Q: The target is a META domain-containing protein from Rhodoblastus: MRLAATMVVLALCSFCAPARADEDELAGKWLIEQIRDAGAFDADKTSFELLPNGRVATTVGCNRVIGEPDIRGDRIRFGALAATRMACPPPFDALERHYGAALEAVRRFRFDGDKLVLSDAKGEALILLRPAD

The starting design is a 69-residue minibinder: GGHEKTEVKVLSKKQIIEILNAFKKNGRVPSKYSPPLQKAILPAAQEIVDLPDEEVPGEVELRIPQEVQ

Computed backbone of the complex, before any changes:
Amino acid sequence: MRLAATMVVLALCSFCAPARADEDELAGKWLIEQIRDAGAFDADKTSFELLPNGRVATTVGCNRVIGEPDIRGDRIRFGALAATRMACPPPFDALERHYGAALEAVRRFRFDGDKLVLSDAKGEALILLRPAD
Amino acid sequence: GGHEKTEVKVLSKKQIIEILNAFKKNGRVPSKYSPPLQKAILPAAQEIVDLPDEEVPGEVELRIPQEVQ
């Protein structure tokens, strides 16, 4: 008597969440073109990089800033930030203060062509970025 | 501060290396740090240890918002 192939049907995760699409568009390296209230600066000394591990590494030419943003749909919030504490000569000292304030206020993102716009909750632009190529 | 909602902690590179070693050994950040700080320290420590020598900071500042209730 030979009976019973027990079939265990595993309910695999068959739903594909599309939630990573917006985060994928943020991936890679960016240069910073404009920061609200900061005046002119050298974008080529800046970088903003969303790393594969979900962290951001960024600078405006002096200290390095690290964050682990919470990204959901078109929303982004940096939360806790870590920064090195080198003394920055002008104009980087003021630029860094403006950038830090802008980062703390960021709540949303959008794309304008190839450019990335980080904005406050009302959609007012805080930081404008372009691809670093 | 006590009337501010942002917790600020300054760590030396030596402290960052000690935190990373403890995490590698024990699977957790040392318990002497507050729970919100424990969560923020590890990303900072992991990214900073890989910085080039000419960018080696004497200190790192962490700013932790505490606004969420």

Where do they meet?

A: The binder's second strand pairs with the target's Leu81 to Arg85 stretch, and its second helix lies against target Arg55 and Ile66. All structures and effects here are computed predictions, unconfirmed by experiment.

Q: What does changing binder leucine 62 to phenylalanine do? In the second strand, it touches target Ala82.

A: Predicted binding is essentially unchanged, so the start remains the reference, the best design so far. Phenylalanine meets the same alanine, apparently gaining nothing from its size.

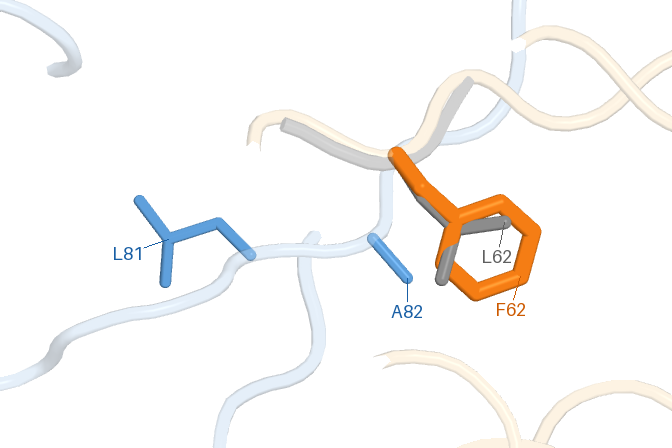
Leucine 62 (gray) to phenylalanine (orange), with target Leu81 and Ala82 (blue). Dashes in these pictures mark polar contacts in a single prediction; the text goes by what most predictions agree on, which may be fewer bonds.

Q: And glutamate 61 to phenylalanine? This strand residue pairs with target Ala83 and forms a salt bridge to Arg85.

A: The predicted effect is strongly negative. No reliable bound arrangement emerges, so blaming the lost charge is only an inference.

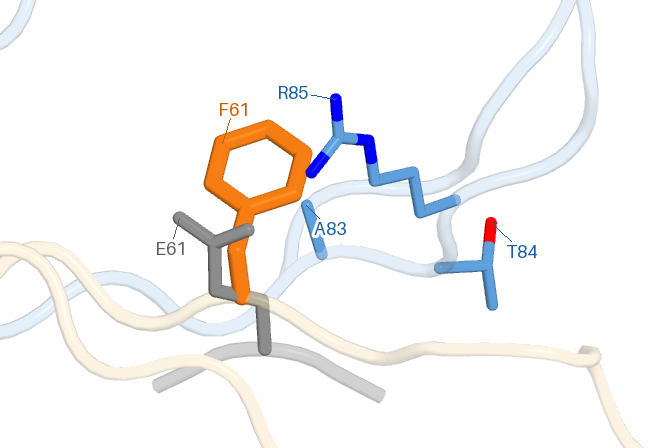
Glutamate 61 to phenylalanine, with target Ala83, Thr84 and Arg85.

Q: What about leucine 42 to lysine, a second-helix position without lasting target contact?

A: Predicted binding is greatly improved, and this becomes the reference. Lysine makes no lasting contact either. Binder Pro43, Ala44 and Val60 gain contacts with target Gly67, Ile66 and Ala82, while polar links to target Asn53 and Arg64 disappear. The benefit seems indirect, perhaps through how the helix sits.

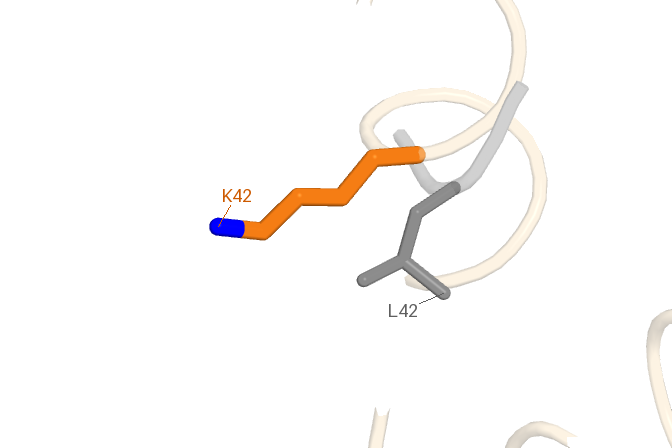
Leucine 42 to lysine, with no target residue close enough to draw.

Q: How does proline 57 to serine fare? This loop residue rests against target Thr84.

A: Predicted binding is sharply reduced, and the binder cannot be placed with confidence. Proline's rigidity may shape the loop leading into the pairing strand.

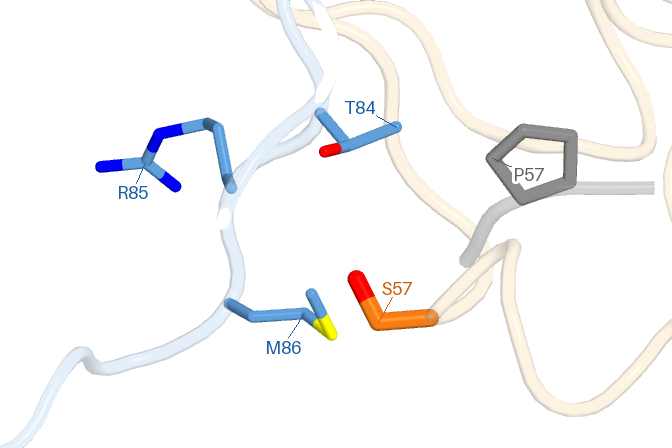
Proline 57 to serine, overlaid on the earlier pose, with target Thr84, Arg85 and Met86.

Q: And isoleucine 64 to alanine, where the second strand grazes target Ala80?

A: The predicted effect is positive, and the substitution is kept. Alanine also only brushes Ala80, but binder Ala40 now reaches that residue. Less bulk may let the helix settle closer.

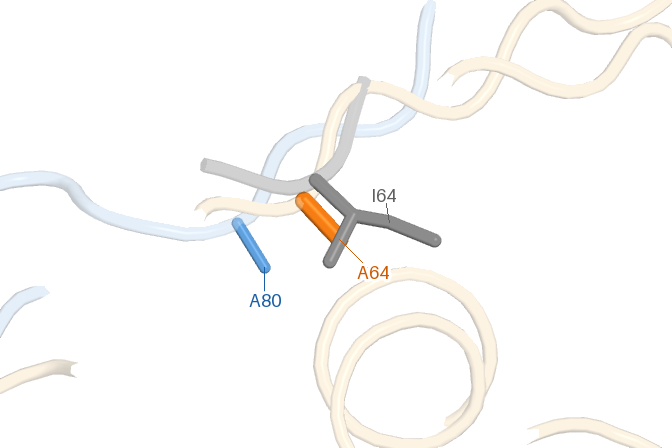
Isoleucine 64 to alanine, with target Ala80.

Q: What of proline 65 to threonine? The proline lies against target Gly79 and Ala80.

A: Predicted binding is improved, giving a new reference. Thr65 forms a backbone hydrogen bond with Gly79, plausibly extending the strand pairing because it has the amide hydrogen proline lacks. Binder Glu4 and Lys39 also gain salt bridges to target Arg107 and Asp70.

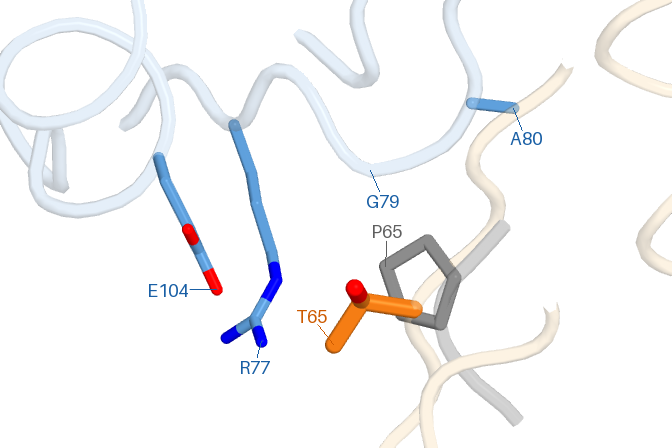
Proline 65 to threonine, with target Arg77, Gly79, Ala80 and Glu104.

Q: In the helix, Ala44 lightly touches target Ile66 and Ala82. What does alanine 44 to methionine do?

A: Its predicted effect is positive, and it carries forward. Methionine settles against Ala82, probably filling nonpolar space that alanine leaves open. The gain comes despite binder Glu67 losing a salt bridge to target Arg77.

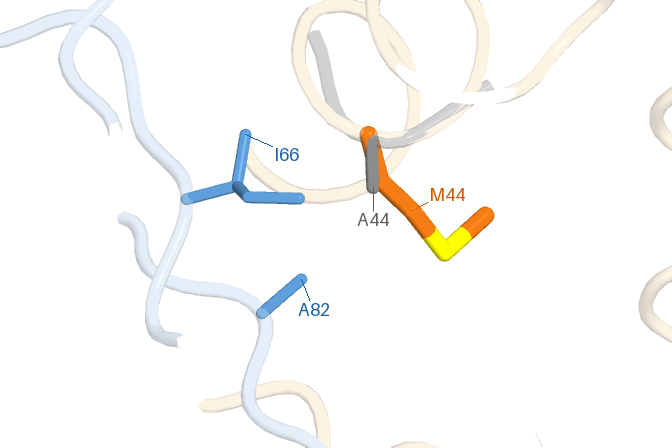
Alanine 44 to methionine, with target Ile66 and Ala82.

Q: And lysine 42 to tyrosine, where there is still no stable target contact?

A: Predicted binding is about the same, so lysine stays. Tyrosine does not engage the target either. The earlier gain may therefore owe more to removing leucine than to adding charge.

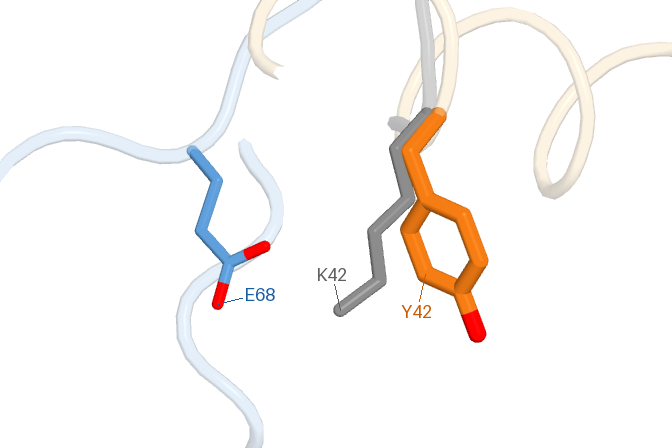
Lysine 42 to tyrosine, with target Glu68.

Q: What about glutamine 46 to glutamate? This helix residue hydrogen-bonds to target Arg55.

A: The predicted effect is neutral, and glutamine remains. A salt bridge replaces the hydrogen bond, apparently an even trade.

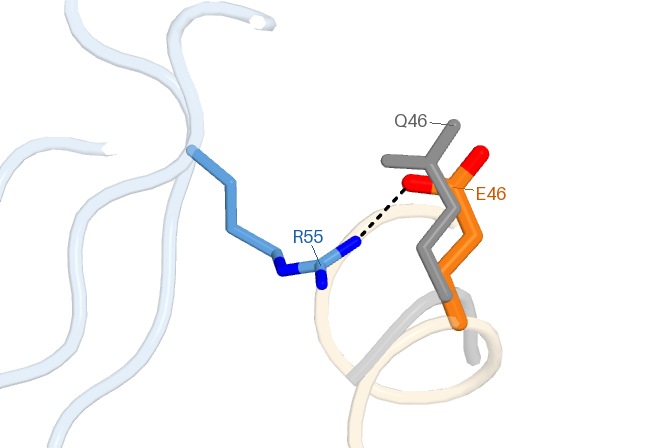
Glutamine 46 to glutamate, with target Arg55.

Q: In the binder's first strand, Glu4 now forms a salt bridge with target Arg77. How about glutamate 4 to tyrosine?

A: This round leaves predicted binding effectively unchanged, and glutamate stays. Tyrosine lies along Arg77 and hydrogen-bonds to it, which may offset the lost charge pair.

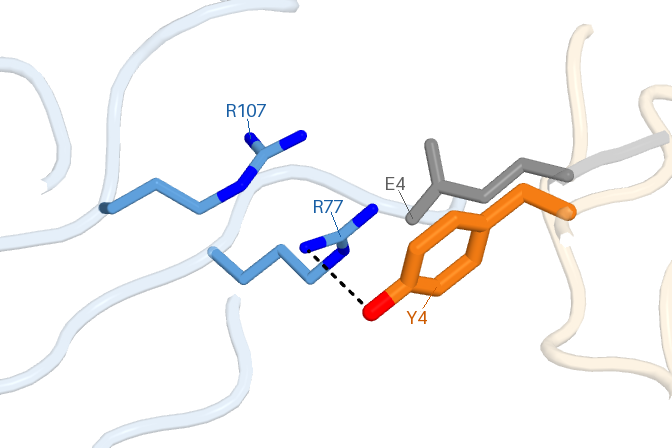
Glutamate 4 to tyrosine, with target Arg77 and Arg107.

Q: What does glutamate 61 to phenylalanine do in the current reference, where glutamate still engages target Ala83 and Arg85?

A: Predicted binding is reduced. Phenylalanine keeps the backbone bond and still touches Arg85, but cannot form the salt bridge. Both rounds at this position suggest that the charge matters.

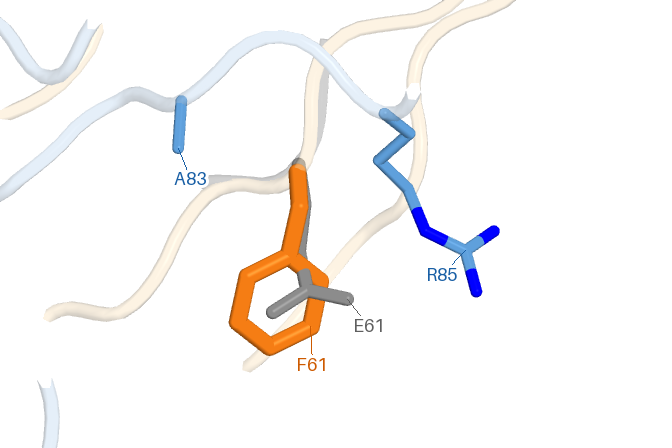
Glutamate 61 to phenylalanine, with target Ala83 and Arg85.

Q: And proline 43 to threonine? This helix residue sits against target Arg55, Gly67 and Glu68.

A: The predicted effect is large and negative. Threonine misses Glu68, binder Ala40 leaves target Leu81, and binder Glu47 loses its salt bridge to target Arg64. Proline's compact ring may seat the whole helix.

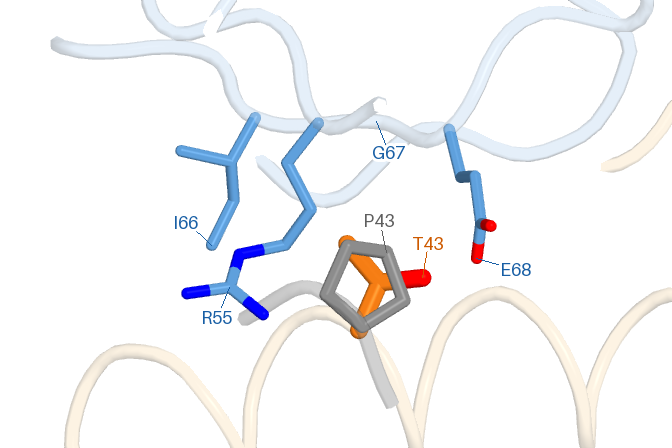
Proline 43 to threonine, with target Arg55, Ile66, Gly67 and Glu68.

Q: What happens with proline 57 to lysine, at the loop's contact with target Thr84?

A: Predicted binding is greatly reduced. Lysine finds no lasting partner, and although binder Leu51 and Glu55 pick up target Arg64, the helix loses contacts with Gly67, Ala80 and Leu81. As with serine, a looser loop could be responsible.

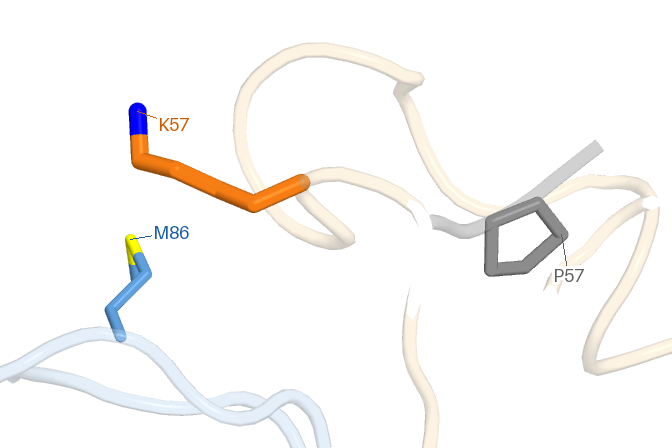
Proline 57 to lysine, with the old binder overlaid on the new pose and target Met86 drawn.

Q: How about alanine 40 to isoleucine? Here the helix meets target Ala80 and Leu81.

A: It has a strongly negative predicted effect. Isoleucine additionally reaches Gly67 and Ala82, but binder Lys39 and Pro43 lose contact with Ala80 and Gly67. The branched side chain probably props its neighbours away.

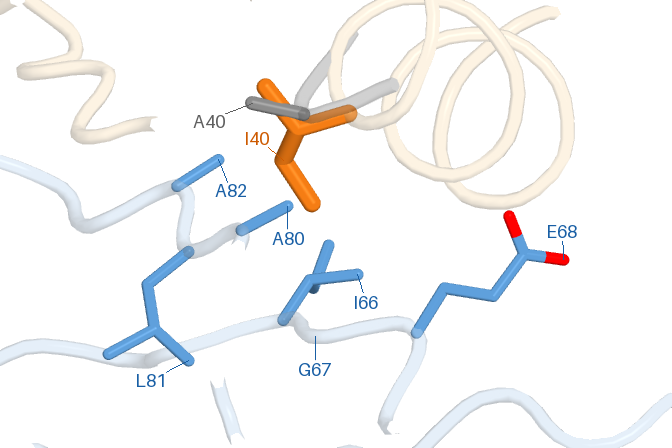
Alanine 40 to isoleucine, with target Ile66 to Glu68 and Ala80 to Ala82.

Q: And alanine 40 to tyrosine, against the same Ala80 and Leu81?

A: Predicted binding is again much reduced, with no dependable placement. Both substitutions suggest there is room only for something small.

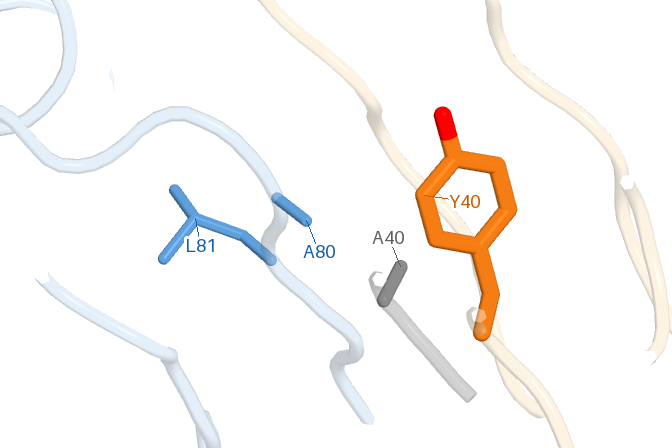
Alanine 40 to tyrosine, with target Ala80 and Leu81.

Q: What of proline 43 to tryptophan, at the contact with target Arg55, Gly67 and Glu68?

A: The predicted effect is heavily negative. Tryptophan keeps those partners and adds Ala80 and a backbone hydrogen bond to Arg55, but binder Lys39 loses Ala80, and Ala40 loses both Ala80 and Leu81. Like threonine, it seems to unseat the helix.

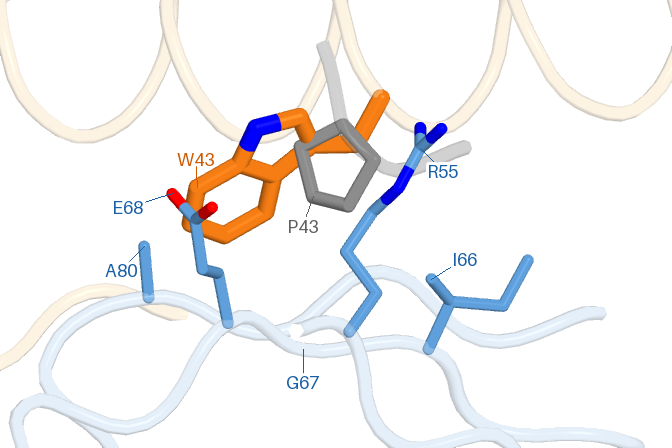
Proline 43 to tryptophan, with target Arg55, Ile66, Gly67, Glu68 and Ala80.

Q: And lysine 39 to glycine? This helix residue forms a salt bridge with target Asp70 and touches Ala80.

A: Predicted binding is roughly unchanged, and lysine is retained. Glycine loses the bridge and only skims Ala80, so those contacts appear dispensable.

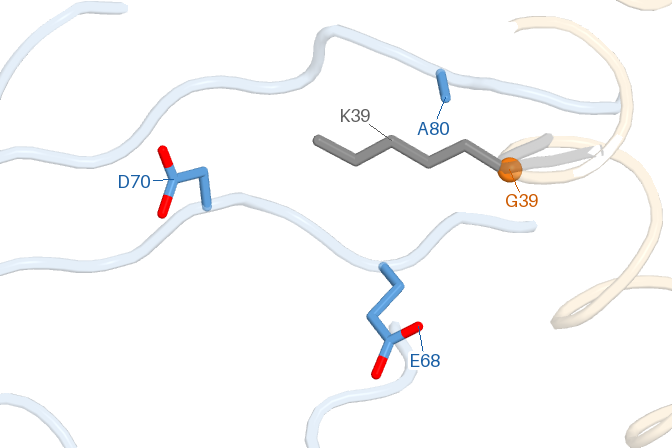
Lysine 39 to glycine, with target Glu68, Asp70 and Ala80.

Q: Which design ranks best overall?

A: The one combining leucine 42 to lysine, alanine 44 to methionine, isoleucine 64 to alanine and proline 65 to threonine: GGHEKTEVKVLSKKQIIEILNAFKKNGRVPSKYSPPLQKAIKPMAQEIVDLPDEEVPGEVELRATQEVQ

Its predicted binding is greatly improved over the start, and its interface is confidently modelled.

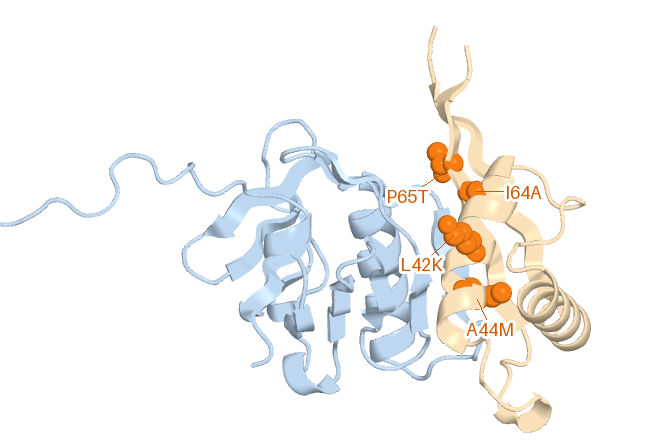
The final complex, with the target pale blue, the binder pale orange and substituted side chains as orange spheres.

Q: What does this target want from a binder?

A: The predictions favor a strand paired along target Gly79 to Arg85, with backbone bonds from binder positions 59, 61, 63 and 65. That strand does best with glutamate at 61 facing Arg85, small alanine at 64, and threonine rather than proline at 65. Binder Glu59 also bridges to Arg85, and Glu47 to Arg55 and Arg64, though neither is varied.

In the binder's helix, they favor small Ala40, compact Pro43 and a longer nonpolar Met44 against target Ala82, with lysine or tyrosine rather than leucine at 42. Positions 4, 39, 46 and 62 tolerate the alternatives tried. They disfavor bulk at 40, an aromatic in place of Glu61, and replacing either Pro43 or the loop's Pro57. A side chain that touches more of the target can still reduce predicted binding, probably by displacing its neighbours.